Designing a nanobody against a plasmid stabilization protein

The target is a plasmid stabilization protein from Alphaproteobacteria: MPSVRYTRRARNDVDEIIEYIAHDNPSAAETFFHRLVGKFYDLAQSPLMGREHTEFGAEVRLLPFGNYIIFYRPETSGVIIVRVLHGARHLPAAFNSEG

The starting nanobody, numbered sequentially along its chain: QVQLQESGGGLVQAGGSLTLSCAVSGLPLFIFAMGWFRQAPGKEREFVAAIIGYGGTTYYTDSVKGRFTISRDNAKNTVFLQMNSLKPEDTAVYYCAALDFWNGPNVGDPNGYEYWGQGTQVTVSS

Folding the sequences together gives this model.
């Protein structure tokens, strides 16, 4: 069974995104959340789906998801989600700045 | 900040019903795996029921199946535990708990939950 794990930074990233969307449209936030989590499970089934971007760290891969970028690493039995950041942000700075 | 507040506890005769509520503030309810736990005096805290944020799958401990129903209202950001056919053995402090992003096999493990309410007392008299 493939698994999905999350870093604390990734959990905070998603919480922030959901709060942002829900402020204006709670229904859209719920739809977005379901799609996002579904994509995490897709990644766990096919961990090499995203492109490798070692400038963000060893084995870090990126997958676009709407206006966002999912940063993750493959694991033995799935994936670990490292960050989820808006694609309009300056990604190297944003990737390193939030805890 | 995520905060949980239980309400709806009280004294009820055996065979009666109560509805517990857990109001969640700080983030939308649908992102949490929400659980109810209970603790009787002198006993370990035990799992009662859980509802998963996406998909809405529910889980129950065997002793409450068919009697208790967990549900949620995302518009009110509130989780409910409907307790029917109450028995004196159901007497306990009931706690609401939450974990971001969840649908793991360990919904029954209290150590997996990050946020907890203060608890509400349920007393079932014979």
């Amino acid at each position: 069974m493939p698994s999905v794990r999350y870093t604390r930074r990734a959990r905070n990233d998603v919480d922030e995104i959901i709060e942002y969307i829900a402020h204006d449209n709670p229904s859209a936030a719920e739809t977005f959340f379901h799609r996002l989590v579904g994509k995490f499970y897709d990644l766990a089934q096919s961990p090499l789906m995203g492109r490798e971007h070692t400038e963000f760290g060893a084995e870090v891969r990126l997958l676009p998801f709407g206006n966002y970028i999912i940063f993750y690493r493959p694991e033995t039995s799935g994936v670990i989600i490292v960050r989820v950041l808006h694609g309009a942000r300056h990604l190297p700075a944003a990737f390193n700045s939030e805890g | 900040q995520v905060q949980l507040q239980e309400s709806g506890g009280g004294l009820v005769q055996a065979g009666g019903s109560l509805t517990l509520s857990c109001a969640v503030s700080g983030l939308p309810l649908f992102i949490f795996a929400m659980g109810w736990f209970r603790q009787a005096p002198g006993k370990e805290r035990e799992f009662v029921a859980a509802i998963i944020g996406y998909g809405g799958t529910t889980y129950y401990t065997d002793s409450v199946k068919g009697r208790f129903t967990i549900s949620r209202d995302n518009a009110k950001n509130t989780v409910f535990l409907q307790m029917n056919s109450l028995k004196p053995e159901d007497t306990a402090v009931y706690y609401c708990a939450a974990l971001d992003f969840w649908n793991g096999p360990n919904v029954g493990d209290p150590n997996g939950y990050e946020y907890w309410g203060q608890g509400t007392q349920v007393t079932v008299s014979s």

All structures and effects on binding here are computed predictions, not measurements.

Round 1: What happens when the nanobody's Phe30 goes to Tyr in CDR1 and Phe101 to Tyr in CDR3? The starting design has no reliable placement on the target, so neither has known contacts.

Prediction: The variant ranks lower, and the start remains the running best. The two added hydroxyls leave the placement unresolved, so contacts offer no explanation.

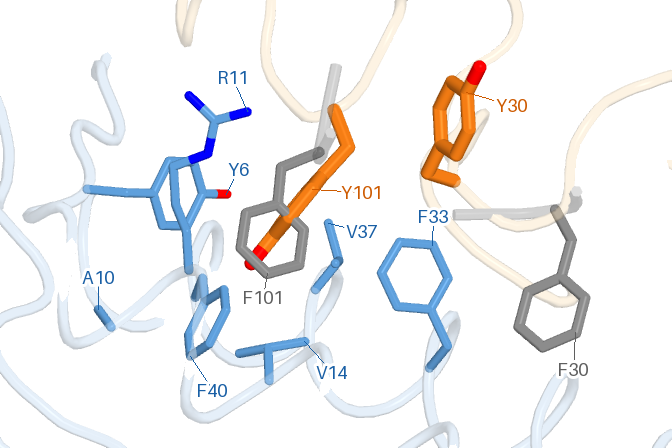
Phe101 to Tyr and Phe30 to Tyr near target Tyr6, Arg11 and Phe33, with old side chains gray, new ones orange and target residues blue. Each close-up shows one of several predicted models, with close polar atoms joined by dashes; a bond that most other predictions lack is treated as absent in the text.

Round 2: How does the unplaced starting design respond to Phe30 to Tyr, Ile31 to Thr, Gly55 to Asn in CDR2 and Trp102 to Asp?

Prediction: These swaps are expected to enhance affinity and become the running best. A defined complex appears. Tyr30 rests against target Ile18, Ala29, Glu30 and Phe33 and hydrogen-bonds to the Glu30 backbone. Thr31 also meets Phe33, Asp102 grazes target Tyr6, and Asn55 makes no lasting contact. Tyrosine plausibly suits this partly greasy, partly polar helical surface, though the four swaps share the credit.

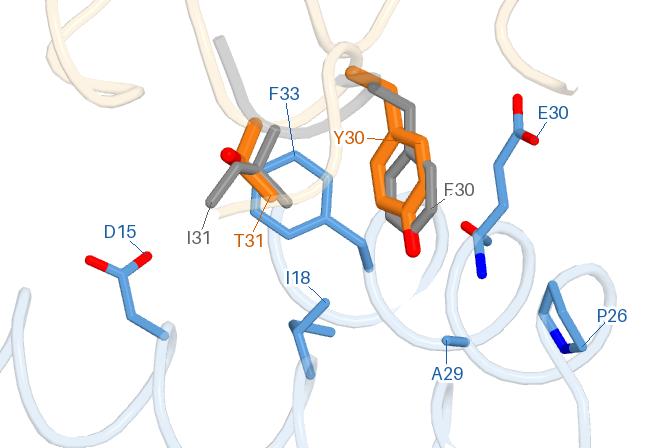
Phe30 to Tyr and Ile31 to Thr with target Ile18, Ala29, Glu30 and Phe33.

Round 3: What about Pro28 to Thr, Tyr30 to Ser, Asp100 to Ser and Phe101 to Pro? Pro28 and Tyr30 both touch target Ile18, Asp100 lies near the like-charged target Asp15, and Phe101 covers target Tyr6, Arg11, Val14 and Phe33.

Prediction: The variant scores far below the running best and has no dependable pose. Losing two aromatic rings probably outweighs any relief of charge repulsion.

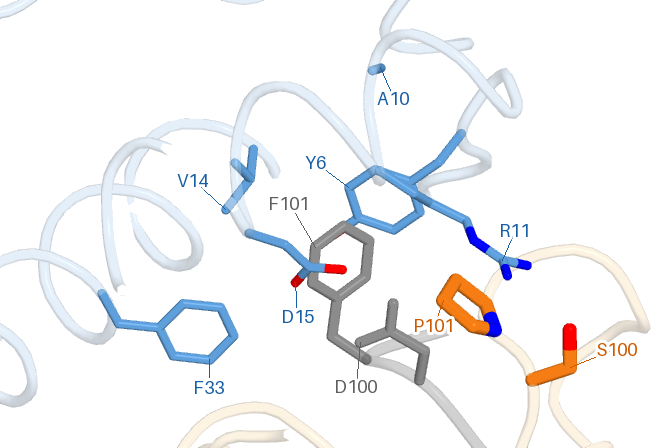
Phe101 to Pro and Asp100 to Ser, overlaid on the earlier pose near target Tyr6, Arg11 and Asp15.

Round 4: What if CDR1 takes Gly26 to Tyr, Leu27 to Ile, Tyr30 to Arg and Thr31 to Ser? Gly26 brushes target Glu19, Leu27 meets Asp15 and Glu19, and Tyr30 and Thr31 share target Phe33.

Prediction: A large drop in affinity is expected, and the placement becomes uncertain. Arginine may be a poor substitute for a ring against this hydrophobic patch.

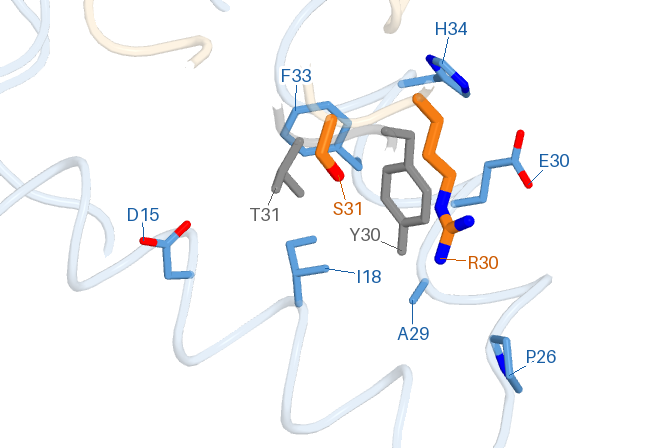
Tyr30 to Arg and Thr31 to Ser with target Ile18, Glu30 and Phe33.

Round 5: Where do Tyr30 to Thr, Thr31 to Tyr, Tyr54 to Thr and Phe101 to Asp lead? All four original residues touch target Phe33. Tyr54 also lies against target Val37 and Tyr41, and its backbone hydrogen-bonds to His34.

Prediction: The design ranks far lower, without a clear binding mode. One new ring at position 31 apparently cannot replace three removed from around Phe33.

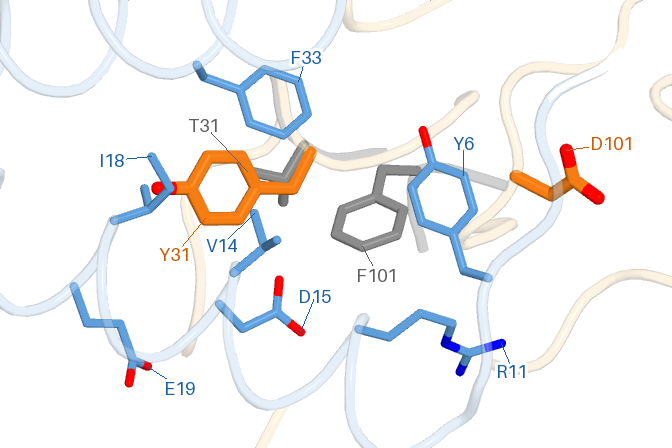
Phe101 to Asp and Thr31 to Tyr, overlaid on the earlier pose near target Arg11, Val14 and Phe33.

Round 6: What comes of Phe32 to Ala, Phe101 to Tyr, Asp102 to Arg and Glu114 to Gln? Phe32 has no lasting target contact, Phe101 and Asp102 meet target Tyr6, and Glu114 forms a salt bridge with target Arg11.

Prediction: It ranks about level, so the running best stands. Arg102 pairs with target Asp15 but sits near the positive Arg11. Tyr101 keeps most of the ring's contacts, while the bridge from position 114 and the contacts of Leu27 and Pro28 disappear. Gains and losses may cancel.

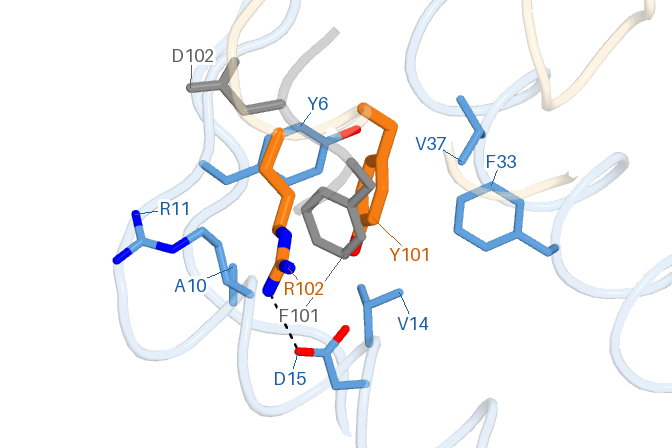
Phe101 to Tyr and Asp102 to Arg with target Tyr6, Arg11 and Asp15.

Round 7: How do Tyr54 to Asp and Asp100 to His fare? Tyr54 spans target Phe33, Val37 and Tyr41, while Asp100 neighbors target Asp15.

Prediction: Affinity is expected to stay about the same, and neither swap is kept. Asp54 touches only target His34, and CDR1 loses some contacts. His100 replaces a repulsion with a hydrogen bond to Asp15, which may compensate.

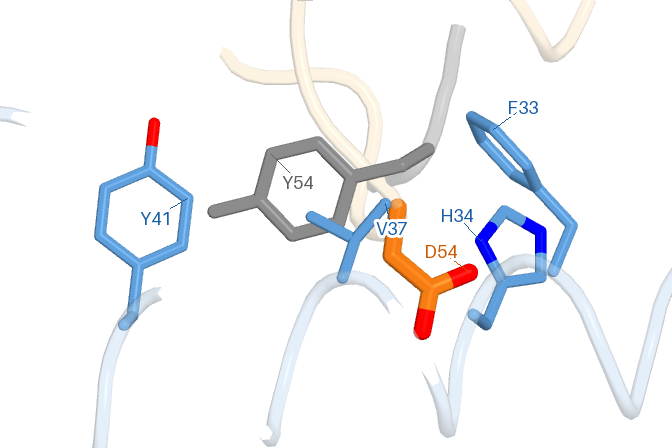
Tyr54 to Asp with target Phe33, His34, Val37 and Tyr41.

Round 8: What about the conservative pair Tyr54 to Phe and Glu114 to Asp? Tyr54 lies along the target helix bearing Val37, and Glu114 pairs with target Arg11.

Prediction: The pair scores below the running best, with no settled pose. The shorter acid may miss Arg11, or the lost hydroxyl may matter, but the two cannot be separated.

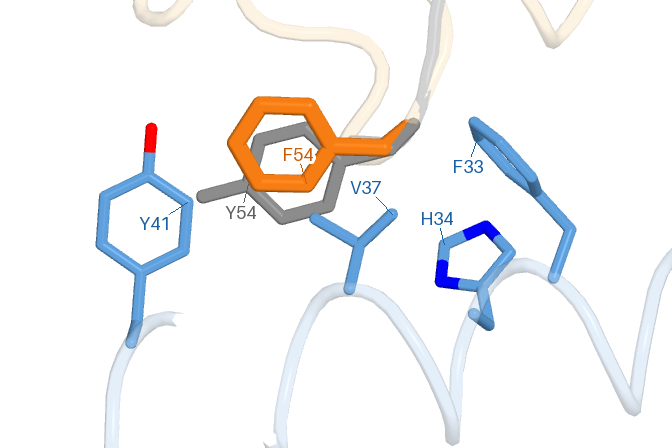
Tyr54 to Phe beside target Phe33, Val37 and Tyr41.

Round 9: What do Phe101 to Tyr and Asn103 to Ser do? Phe101 contacts target Tyr6, Arg11, Val14 and Phe33, while Asn103 has no consistent partner.

Prediction: They are expected to enhance affinity greatly and become the running best. Tyr101 retains those contacts and adds hydrogen bonds to target Arg11 and Asp15. Asp102 now lies against Tyr6 and forms a salt bridge with Arg11, although Leu27 and Pro28 lose their contacts and Ser103 makes none. A hydroxyl likely suits the polar rim of this patch, but context matters: Tyr101 brought no gain in rounds 1 and 6.

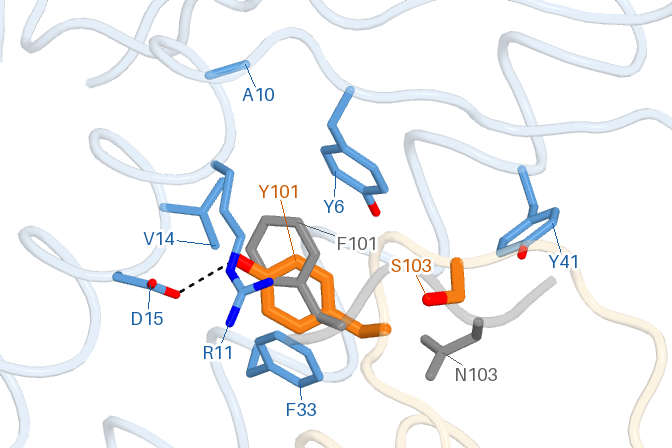
Phe101 to Tyr and Asn103 to Ser with target Tyr6, Arg11, Asp15 and Phe33.

Round 10: What follows from Tyr30 to Trp, Tyr101 to His and Asp102 to Tyr? Tyr30 touches target Glu30 and Phe33, and the other two both engage target Tyr6 and Arg11.

Prediction: The variant ranks far lower and cannot be placed reliably. Rings alone seem insufficient, perhaps because histidine lacks tyrosine's reach and Tyr102 cannot form a salt bridge.

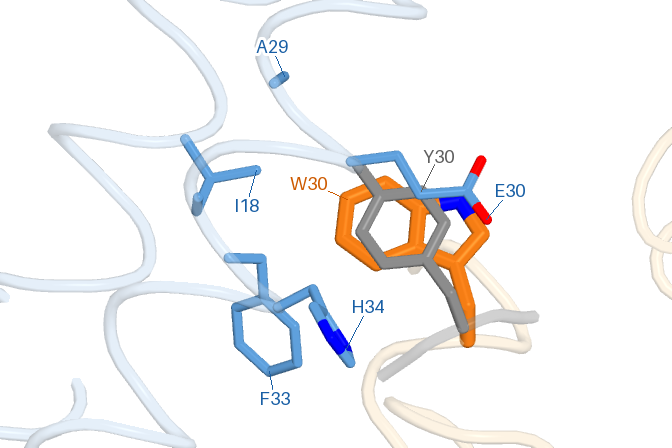
Tyr30 to Trp near target Ile18, Glu30 and Phe33.

Round 11: What happens with Asn55 to Gly and Asp109 to Asn? Neither residue consistently touches the target.

Prediction: Affinity is expected to fall sharply, and the pose becomes uncertain. Direct contacts do not explain this, though loop shape or overall charge might.

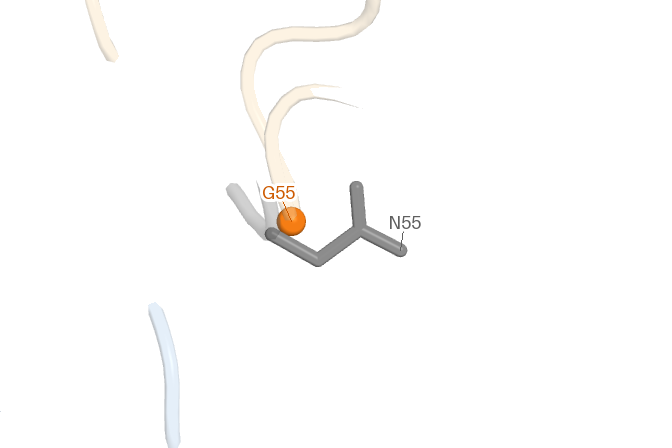
Asn55 to Gly, with no target residue close enough to show.

Round 12: How about Tyr30 to Ser, Phe32 to Ala and Asp100 to Ser? Tyr30 leans on target Glu30 and Phe33, Phe32 has no steady partner, and Asp100 now forms a salt bridge with target Arg11.

Prediction: This scores far below the running best, with no trustworthy placement. The small side chains probably give up both hydrophobic cover and a charge pair.

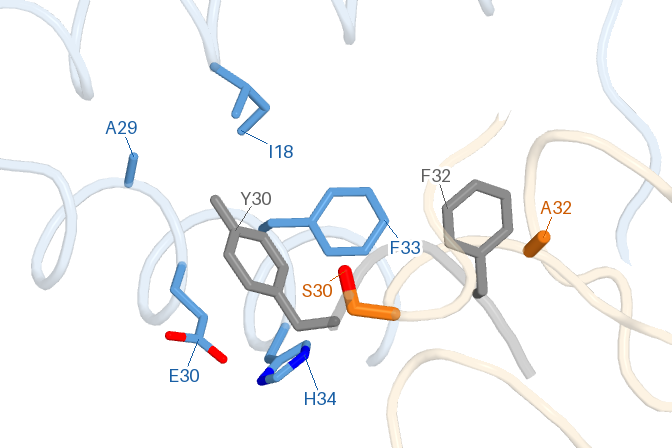
Tyr30 to Ser and Phe32 to Ala near target Ile18, Glu30 and Phe33.

Round 13: What is the effect of Tyr30 to Val, Thr31 to Ile, Tyr54 to Arg and Tyr101 to Asn? These residues surround target Phe33, and Tyr101 also hydrogen-bonds to target Arg11 and Asp15.

Prediction: The swaps are expected to reduce affinity greatly, leaving no defined complex. As in round 5, removing three rings likely dismantles the interface's core.

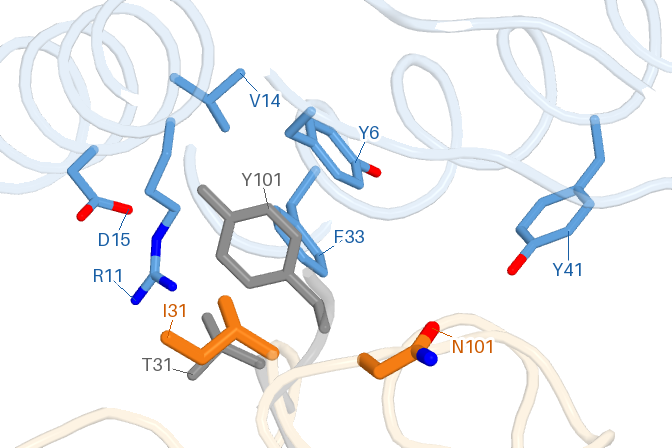
Tyr101 to Asn and Thr31 to Ile, overlaid on the earlier pose near target Arg11, Asp15 and Phe33.

Round 14: What about Tyr54 to Glu with Asp100 to Thr? Tyr54 covers target Phe33, Val37, Gly38 and Tyr41, and Asp100 pairs with target Arg11.

Prediction: The design ranks far lower, its pose unresolved. An acid at position 54 was tolerated in round 7 alongside His100. Here threonine gives up a salt bridge, so there may be nothing to offset the lost ring.

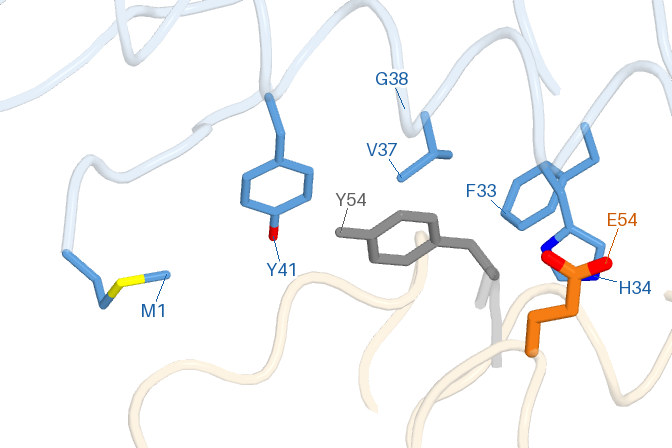
Tyr54 to Glu with target Phe33, Val37, Gly38 and Tyr41.

Round 15: How do Gly104 to Ser and Pro105 to Leu play out? Neither CDR3 residue has a lasting target contact.

Prediction: The pair scores above the running best and replaces it. Leu105 just reaches target Tyr41, while Ser104 finds no partner. Leucine may extend the hydrophobic contact, or the loop may settle differently without glycine and proline.

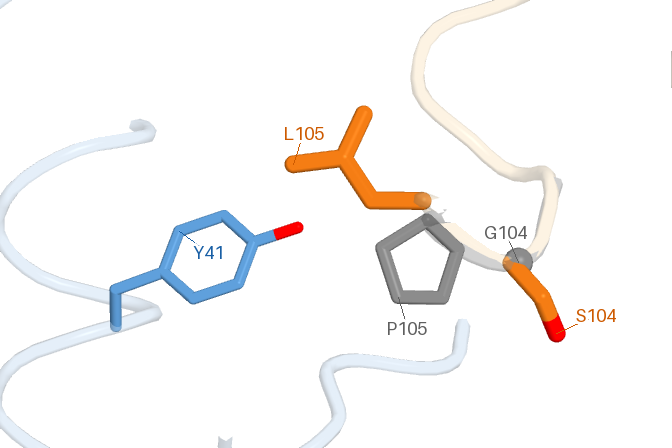
Pro105 to Leu and Gly104 to Ser beside target Tyr41.

Round 16: What do Thr57 to Ser in CDR2, and Gly112 to Ser and Glu114 to Gln in CDR3, change? None steadily touches the target at this stage.

Prediction: The variant ranks higher and becomes the running best. The new residues make no steady contacts either, so the interface does not explain the gain.

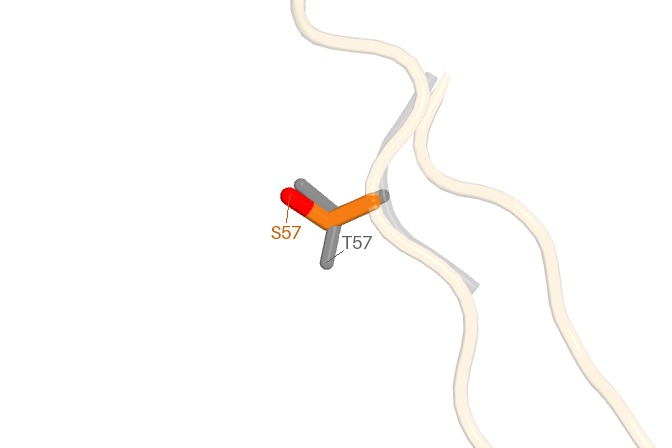
Thr57 to Ser, with no target residue near enough to draw.

Round 17: What if two side chains grow, Asp102 to Glu and Leu105 to Phe? Asp102 touches target Tyr6 and pairs with Arg11, while Leu105 rests on target Tyr41.

Prediction: A large loss of affinity is expected. Glu102 only skims target Val4 and Tyr6, losing the salt bridge, and Phe105 leaves Tyr41. The binder's Ser103 picks up Tyr41 and a hydrogen bond to the Val4 backbone, and Asp100 presses against Arg11. The loop seems to shift, suggesting that size matters as well as charge.

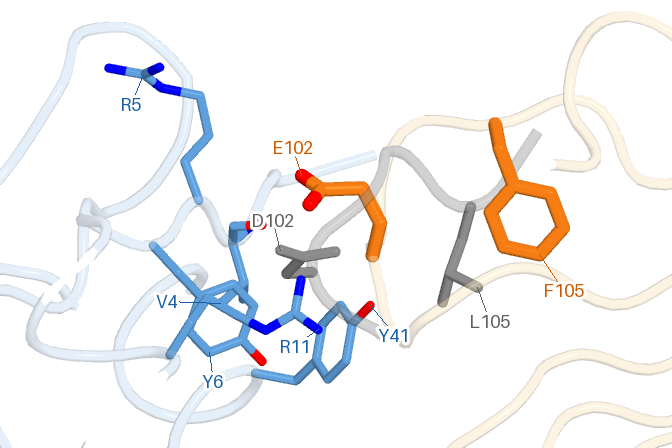
Asp102 to Glu and Leu105 to Phe with target Val4, Tyr6, Arg11 and Tyr41.

Round 18: Where do Tyr30 to Phe, Tyr101 to Phe and Asp102 to Trp take the design? Tyr30 meets target Ile18, Glu30 and Phe33. Tyr101 hydrogen-bonds to target Asp15 and the backbone of Arg11, Asp102's charge partner.

Prediction: It scores far below the running best and loses its defined placement. Restoring these starting residues removes two hydroxyls and a charge, which probably help orient the nanobody.

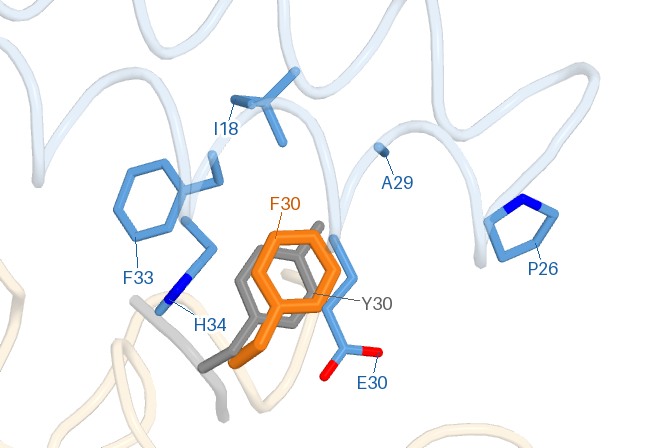
Tyr30 to Phe near target Ile18, Glu30 and Phe33.

Round 19: What about Tyr30 to Phe with Asp102 to Ala? Tyr30 sits against target Ile18, Glu30 and Phe33, and Asp102 against target Tyr6 and Arg11.

Prediction: The pair ranks far lower. Phe30 keeps its neighbors and adds target Ala29, while Ala102 still touches Tyr6 and Arg11 but forms no salt bridge. That lost bridge is the likelier cause, though the missing hydroxyl may contribute.

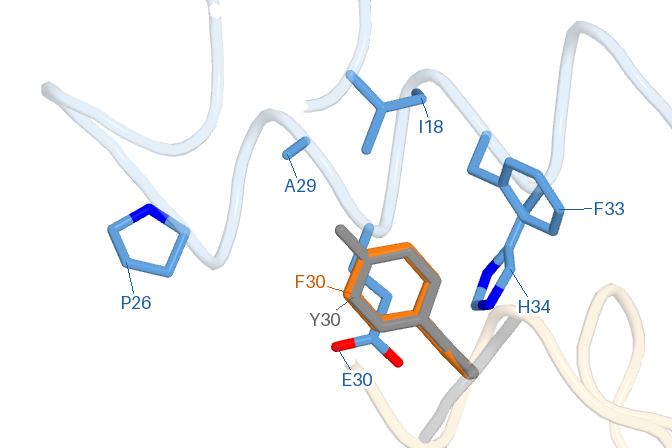
Tyr30 to Phe with target Ile18, Ala29, Glu30 and Phe33.

The overall best is the round 16 design, which carries the swaps from rounds 2, 9, 15 and 16 and ranks far above the start, with a confidently predicted interface: QVQLQESGGGLVQAGGSLTLSCAVSGLPLYTFAMGWFRQAPGKEREFVAAIIGYNGSTYYTDSVKGRFTISRDNAKNTVFLQMNSLKPEDTAVYYCAALDYDSSLNVGDPNSYQYWGQGTQVTVSS

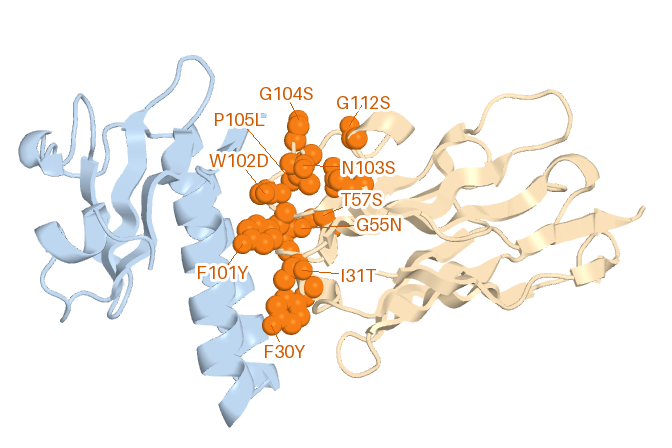
The whole final complex, with the target pale blue, the nanobody pale orange and side chains that differ from the start as orange spheres.

The predictions favor three binder tyrosines, at positions 30, 54 and 101, gathered with Thr31 around target Phe33. Tyr30 extends toward target Ile18 and Glu30, Tyr54 toward Val37 and Tyr41, and Tyr101 covers Tyr6 and Val14 while hydrogen-bonding to Asp15 and the Arg11 backbone. They also favor short acids at binder positions 100 and 102 to pair with target Arg11. At the edges, the binder's Leu105 meets target Tyr41, and framework Asn74 hydrogen-bonds to target Glu30.

The predictions argue against stripping out the rings, replacing Asp102 with a neutral or longer residue in this arrangement, and assuming that loop residues without contacts are free to change. Since every round combined swaps, these preferences are inferences from groups of changes.